User: The target is a YbjN domain-containing protein from Sanguibacter, possibly just one domain of it: MGFFNKPETAPALAASGDNAPLTRARIESFLTEQGWNFGIDPDGDVGGQWDDNVFYFFLMGESQEVLQVRGRWKHSFPVAREAEFALLLNEYNRDLIWPKLYVRAEDDEIGVYAEVSTDLEHGVSDAQLGQLISCGLFTGLRSFERLAERLGIPEE

The starting design is a 68-residue minibinder: MSELFKFLIAGLTPEERKEFEEAFELAEELLDLMEDDPTEDLREQYEDVFNFMMYLLFKHNGLSPFNQ

This is the structural model for those sequences.
Amino acid sequence: MGFFNKPETAPALAASGDNAPLTRARIESFLTEQGWNFGIDPDGDVGGQWDDNVFYFFLMGESQEVLQVRGRWKHSFPVAREAEFALLLNEYNRDLIWPKLYVRAEDDEIGVYAEVSTDLEHGVSDAQLGQLISCGLFTGLRSFERLAERLGIPEE
Amino acid sequence: MSELFKFLIAGLTPEERKEFEEAFELAEELLDLMEDDPTEDLREQYEDVFNFMMYLLFKHNGLSPFNQ
Repeated sequence: MGFFNKPETAPALAASGDNAPLTRARIESFLTEQGWNFGIDPDGDVGGQWDDNVFYFFLMGESQEVLQVRGRWKHSFPVAREAEFALLLNEYNRDLIWPKLYVRAEDDEIGVYAEVSTDLEHGVSDAQLGQLISCGLFTGLRSFERLAERLGIPEE
Repeated sequence: MSELFKFLIAGLTPEERKEFEEAFELAEELLDLMEDDPTEDLREQYEDVFNFMMYLLFKHNGLSPFNQ
């Protein structure tokens, strides 16, 4: 049982214009149209798992105009390795355009995160939104794969 | 090719998919080279290749993903 609730399938708010405001419902509609499993967490945020990595699609900003695709790598490491990972991720952040990578201490472990944020203050079409979601997922997942290769973590 | 990768390029023409796949392989090679020798020249090449990839993905949508 995942910690994401399975949402009711609802039609998109009929975003008939090219550029409409970013909303959670439009993200849900896109994920549903692709047949991708997702859920709604207790805070109402939309998320799911890709290759066992947890991804969220947050609406950020004062007017909820920023789409943030944020993934947490499925692996965790001892908190003692935090500085090691901070230096490693700095190398990736210097080179990669997407995503931004960072480490967070989570009690006695660290988690590694990948994040792409896009300012949509002027709205977004459904096609653009779908492509931004897909790019955030893909670049995040690929960065985790590169990290696994670099660290010698076997592919499952 | 992963399922997500296929969804990512599904809107491209067959020629555009070939161009994207070639650009992706080059981008990966440039990232590998930069892990060994991070030069400004390699970084600029990577930026150009990445921007081309995003151009292909978004050119039919009318949005540049680089206006953040």

Where do they meet?

Model: All structures and binding effects here are computed predictions, with no experimental measurements behind them. The binder's first helix lies against a hydrophobic patch formed by target W36, L137 and F138. Its second helix presents acidic side chains to target R142 and R146. Its third runs from the target's D95 to W98 loop across to the helix carrying Q128, Q131 and L132.

User: What does F50Y, in the binder's third helix, do?

Model: It is predicted to be very harmful relative to the start. Binder F50 rests against target I97 and W98, whereas the mutant cannot be placed reliably, so its contacts are unknown. Tyrosine adds only a hydroxyl, which may be hard to accommodate among these nonpolar neighbors. F50 stays.

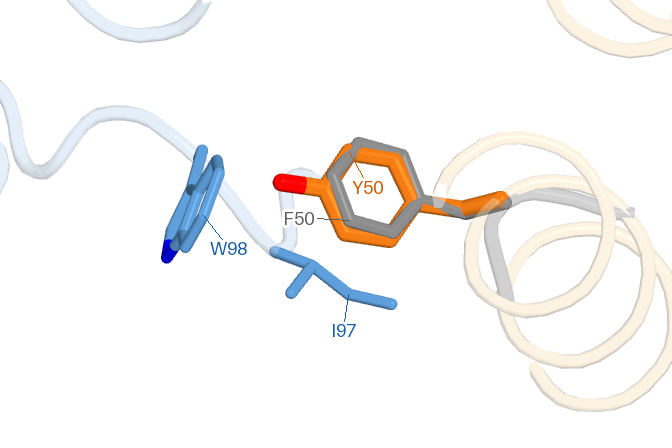
F50Y beside target I97 and W98, with the mutant laid onto the earlier pose, the old side chain gray, the new one orange and target residues blue. These views use one predicted model apiece and draw its polar contacts as dashes; the text follows the consensus of the predictions, so the two can differ.

User: How about L31M, in the second helix?

Model: Predicted affinity decreases sharply. Binder L31 touches target L96 and R146, but methionine keeps only R146. The binder shifts, bringing its E35 near the similarly charged target E149. A flexible, unbranched chain may fill this space less well than leucine, which is retained.

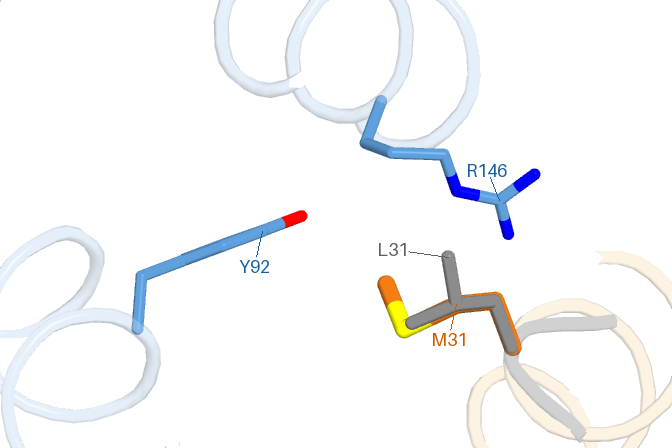
L31M near target Y92 and R146, with the old binder laid onto the new pose.

User: And M54L, in the third helix?

Model: This mutant is predicted to bind worse, so M54 stays. The methionine contacts target W98, while leucine also reaches I97 and C135. However, the pose moves, and binder E28 loses its salt bridge to target R146 and approaches the target's acidic E145. The added local packing may come at the expense of charge pairing elsewhere.

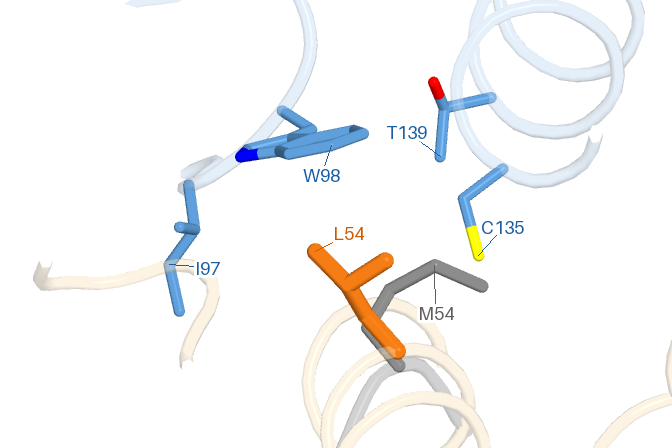
M54L among target I97, W98, C135 and T139, with the old binder superimposed on the new pose.

User: What happens with E28L, in the second helix?

Model: It is expected to hurt badly. Binder E28 forms salt bridges with target R142 and R146, which an uncharged leucine cannot do. No dependable pose emerges for the mutant, so the lost attraction is a likely cause but remains an inference. The glutamate is kept.

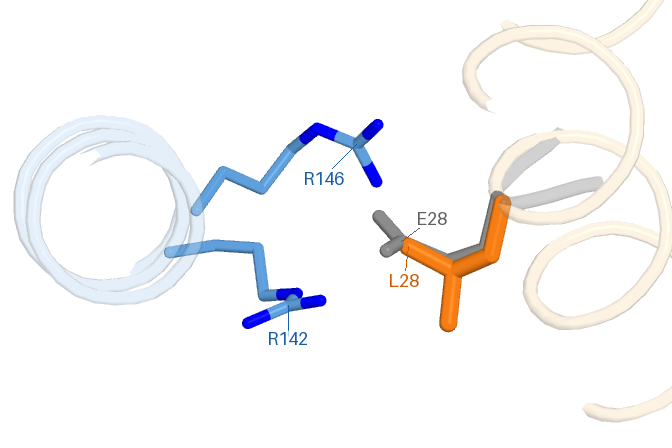
E28L beside target R142 and R146, with the mutant laid onto the earlier pose.

User: Back at binder position 31, how does L31Y fare?

Model: It is predicted to bind much worse and is dropped. Tyrosine still touches target R146 and gains a hydrogen bond to Y92, but gives up leucine's contact with L96. The pose shifts, and binder D32 loses its salt bridge to target R146. Together with L31M, this suggests that leucine's compact, branched shape helps seat the helix.

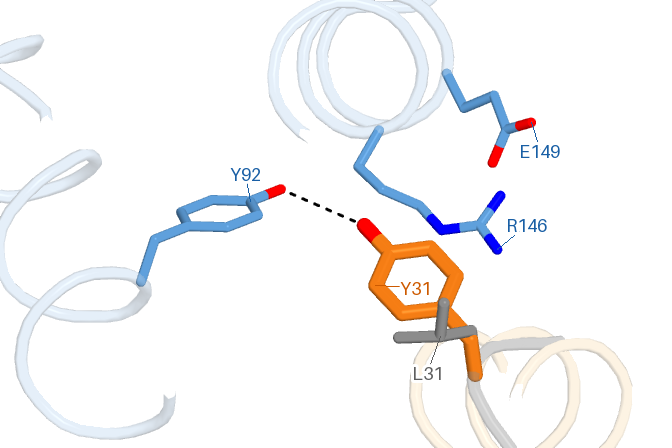
L31Y near target Y92, R146 and E149, with the old binder laid onto the new pose.

User: What about N61F, at the end of the third helix?

Model: A large decrease in affinity is predicted. Binder N61 lies against target A127 and Q128, with a backbone hydrogen bond to Q128. Phenylalanine touches target Q128 and L132 but lacks that bond, and the binder moves, separating its E28 from target R146. The ring may be too bulky for the original arrangement. The start remains the best design so far.

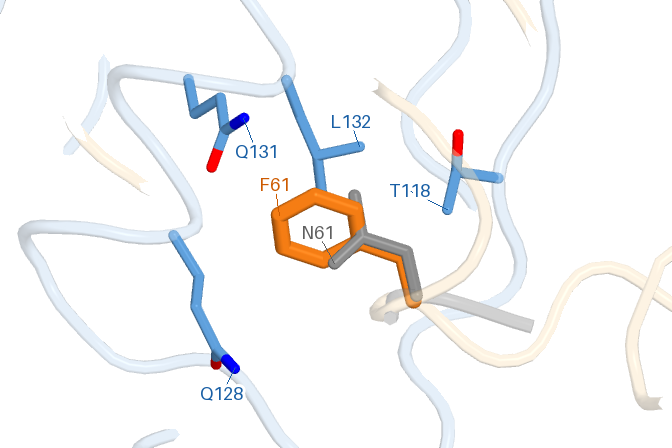
N61F among target T118, Q128, Q131 and L132, with the old binder superimposed on the new pose.

User: What does F50V do in the middle of that helix?

Model: This replacement is expected to hurt greatly and is discarded. Valine is hydrophobic but probably too short to cover target I97 and W98 as phenylalanine does, although the mutant's placement is too uncertain to tell. Taken with F50Y, it suggests that the position needs both size and a wholly nonpolar side chain.

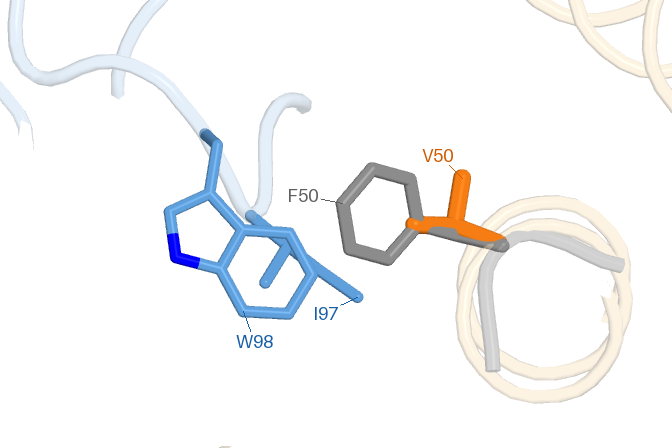
F50V beside target I97 and W98.

User: And E47Q, one helical turn earlier?

Model: Predicted affinity increases. Binder E47 only grazes target I97, whereas glutamine settles against it and hydrogen bonds to the backbone of target D95. An amide can donate a hydrogen bond that a carboxylate cannot, and removing a negative charge near an aspartate may also help. This mutant becomes the best design so far.

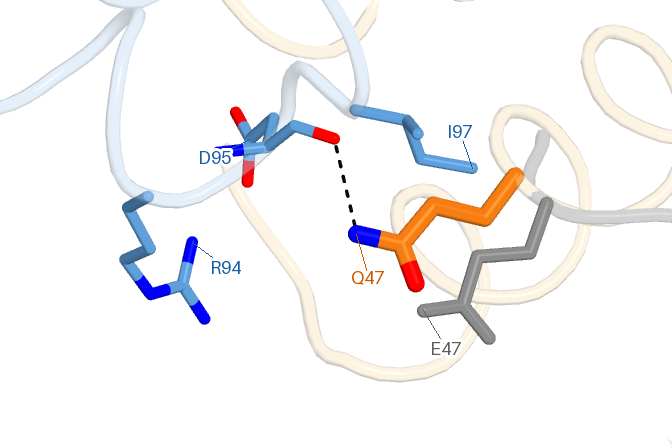
E47Q near target R94, D95 and I97.

User: With E47Q in place, what does R43S do, early in the third helix?

Model: It is predicted to be strongly harmful. Binder R43 lies along target R94 and D95, while serine reaches only D95. More distant contacts also disappear, including binder N61 with target A127. Arginine's length, and perhaps its positive charge, seem to suit this loop, and R43 stays.

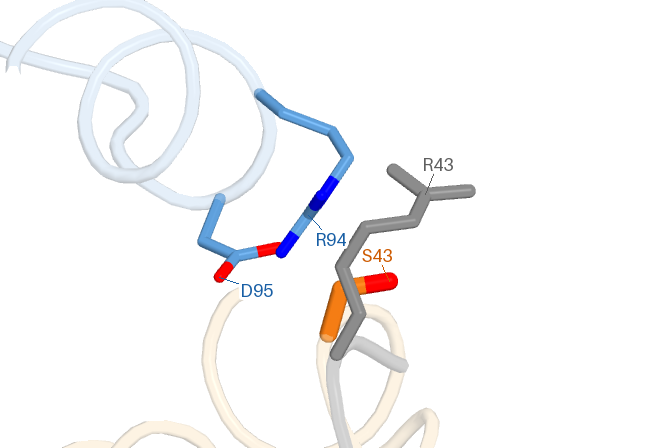
R43S beside target R94 and D95.

User: How does L57E, later in that helix, compare?

Model: The mutant is predicted to bind far worse than the best design so far. Binder L57 rests on target Q131 and makes a backbone hydrogen bond to it. With glutamate there is no trustworthy model of the complex, though the cost of partly burying a charge is a plausible explanation. Leucine is kept.

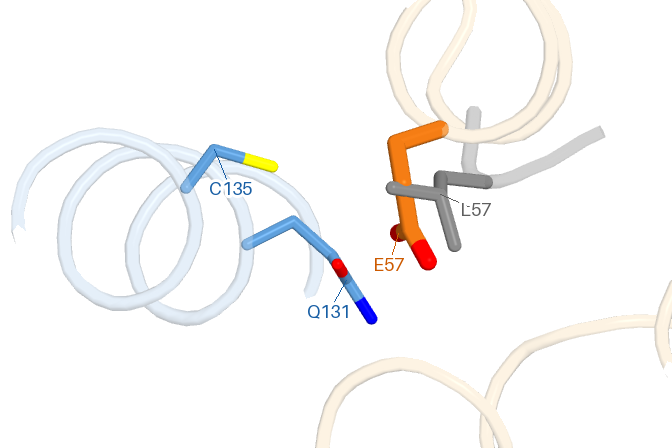
L57E near target Q131 and C135.

User: What about L63Y, in the loop after the third helix?

Model: It is expected to help. Leucine touches target Q128, and tyrosine extends that contact to L132. Further along the tail, binder P65 now meets target W98, and binder F66 meets target I97. The larger ring may help hold the tail against this hydrophobic surface. L63Y is carried forward with E47Q.

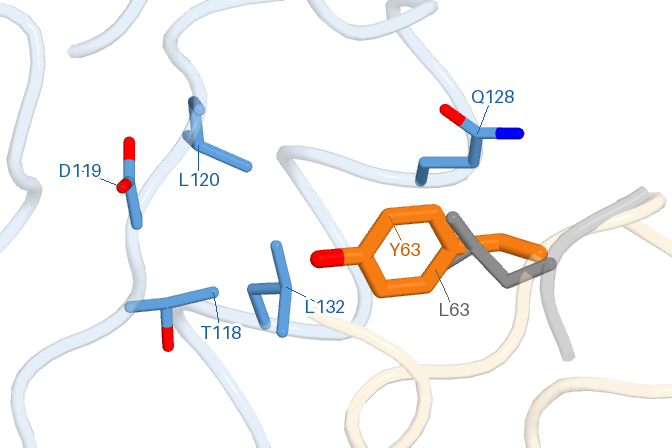
L63Y among target T118, D119, L120, Q128 and L132.

User: In the first helix, what is the effect of F5L?

Model: Predicted affinity is about unchanged. Either side chain contacts target F138, so an aromatic ring appears unnecessary for this hydrophobic contact. With no clear gain, the best design so far keeps F5.

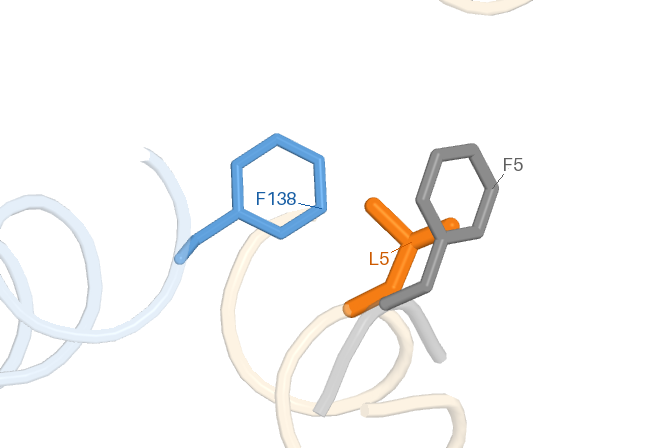
F5L beside target F138.

User: And E35R, in the second helix?

Model: That replacement is predicted to be harmful. Binder E35 hydrogen bonds to target Y92, forms a salt bridge with R146 and touches R150. Arginine loses the polar interactions and puts a positive charge beside target R150. Attraction probably gives way to repulsion, and E35 is retained.

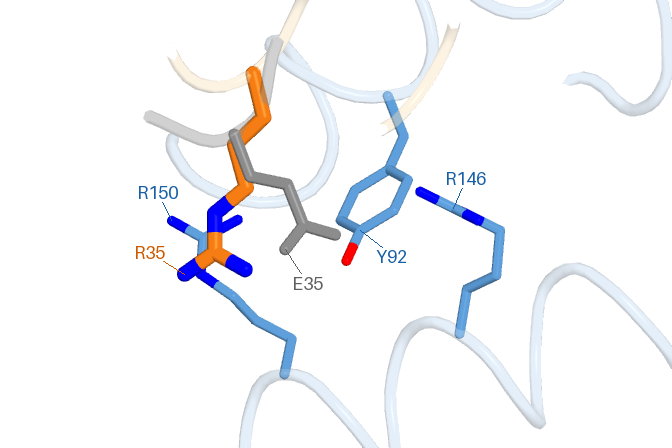
E35R near target Y92, R146 and R150.

User: What does F24Y do, earlier in the same helix?

Model: It is predicted to be harmless but offers no clear benefit, so F24 stays. Phenylalanine touches target F138 and R142, while tyrosine keeps only F138. The ring may be what matters here, with the hydroxyl more easily tolerated than at binder position 50.

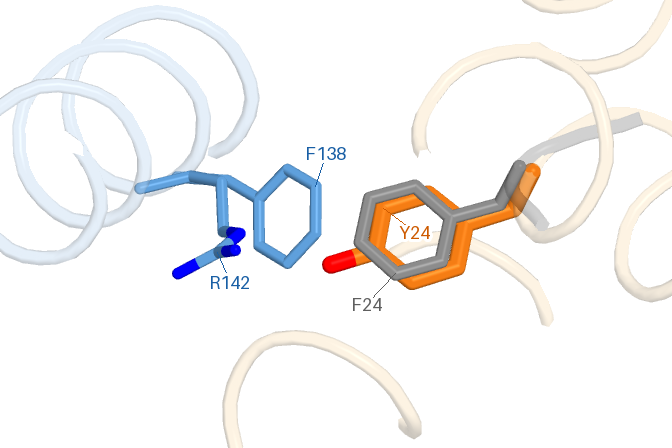
F24Y beside target F138 and R142.

User: How about Y46N, in the third helix?

Model: Predicted affinity decreases, and Y46 is kept. The tyrosine lies against target D95 and L96. Asparagine trades that packing for a hydrogen bond to the D95 backbone, while binder Q47 loses its own bond to that backbone. The new bond apparently does not repay these losses.

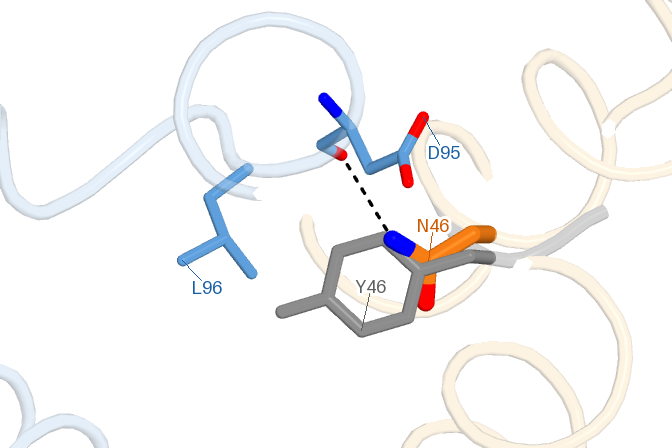
Y46N near target D95 and L96.

User: What happens with L4V, near the start of the first helix?

Model: This mutant is predicted to bind better. Leucine and valine both touch target W36, S134, L137 and F138, so the local contacts do not explain the gain. Binder F7 and L8 pick up packing against target Q131, hinting that the smaller side chain lets the helix settle differently. L4V joins E47Q and L63Y in the best design so far.

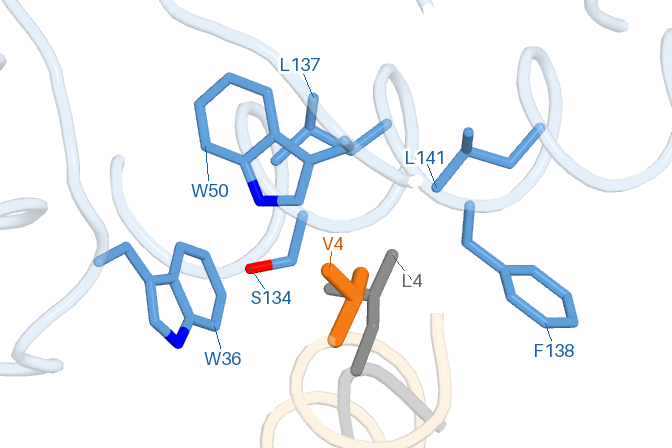
L4V among target W36, W50, S134, L137, F138 and L141.

User: And L8V, one turn further along?

Model: It is expected to make little difference. Binder L8 contacts target Q131, S134, C135 and F138, while valine keeps only the S134 contact and the backbone hydrogen bond to Q131. The contacts do not show why the lost packing costs so little. L8 is retained.

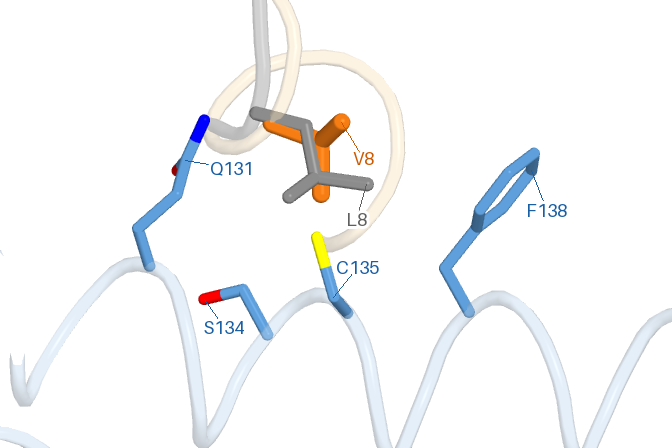
L8V near target Q131, S134, C135 and F138.

User: Which design comes out best overall?

Model: The one combining L4V, E47Q and L63Y, which has a confidently modelled interface and is predicted to bind far better than the start: MSEVFKFLIAGLTPEERKEFEEAFELAEELLDLMEDDPTEDLREQYQDVFNFMMYLLFKHNGYSPFNQ

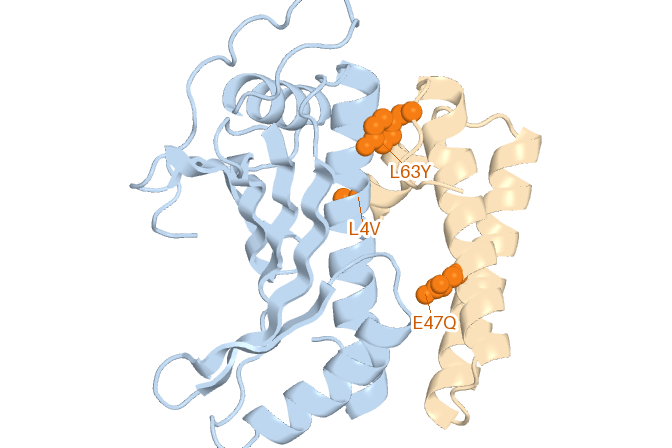
The whole final complex, with the target pale blue, the binder pale orange and the side chains of L4V, E47Q and L63Y as orange spheres.

User: So what does this target want from a binder?

Model: The predictions favor hydrophobic side chains over target W36, L137 and F138, with some freedom of shape. Valine is preferred to leucine at binder position 4, while positions 5, 8 and 24 each tolerate a conservative replacement.

Opposite the target's basic R142, R146 and R150, they favor glutamates at binder positions 28 and 35, with leucine at 31 between them. Along target R94 to W98, the preferred binder residues are a long arginine at 43, tyrosine at 46, a neutral hydrogen bond donor such as glutamine at 47, phenylalanine at 50 and methionine at 54. Near target Q128 to L132, they are leucine at 57, asparagine at 61 and tyrosine at 63.

The predictions argue against removing or reversing the binder's charges at 28 and 35, adding a negative charge at 57, shortening 43 or 46, or putting a bulky ring at 61. Even modest changes at 31, 50 and 54 are disfavored, and a new local contact is best avoided when it displaces the rest of the interface.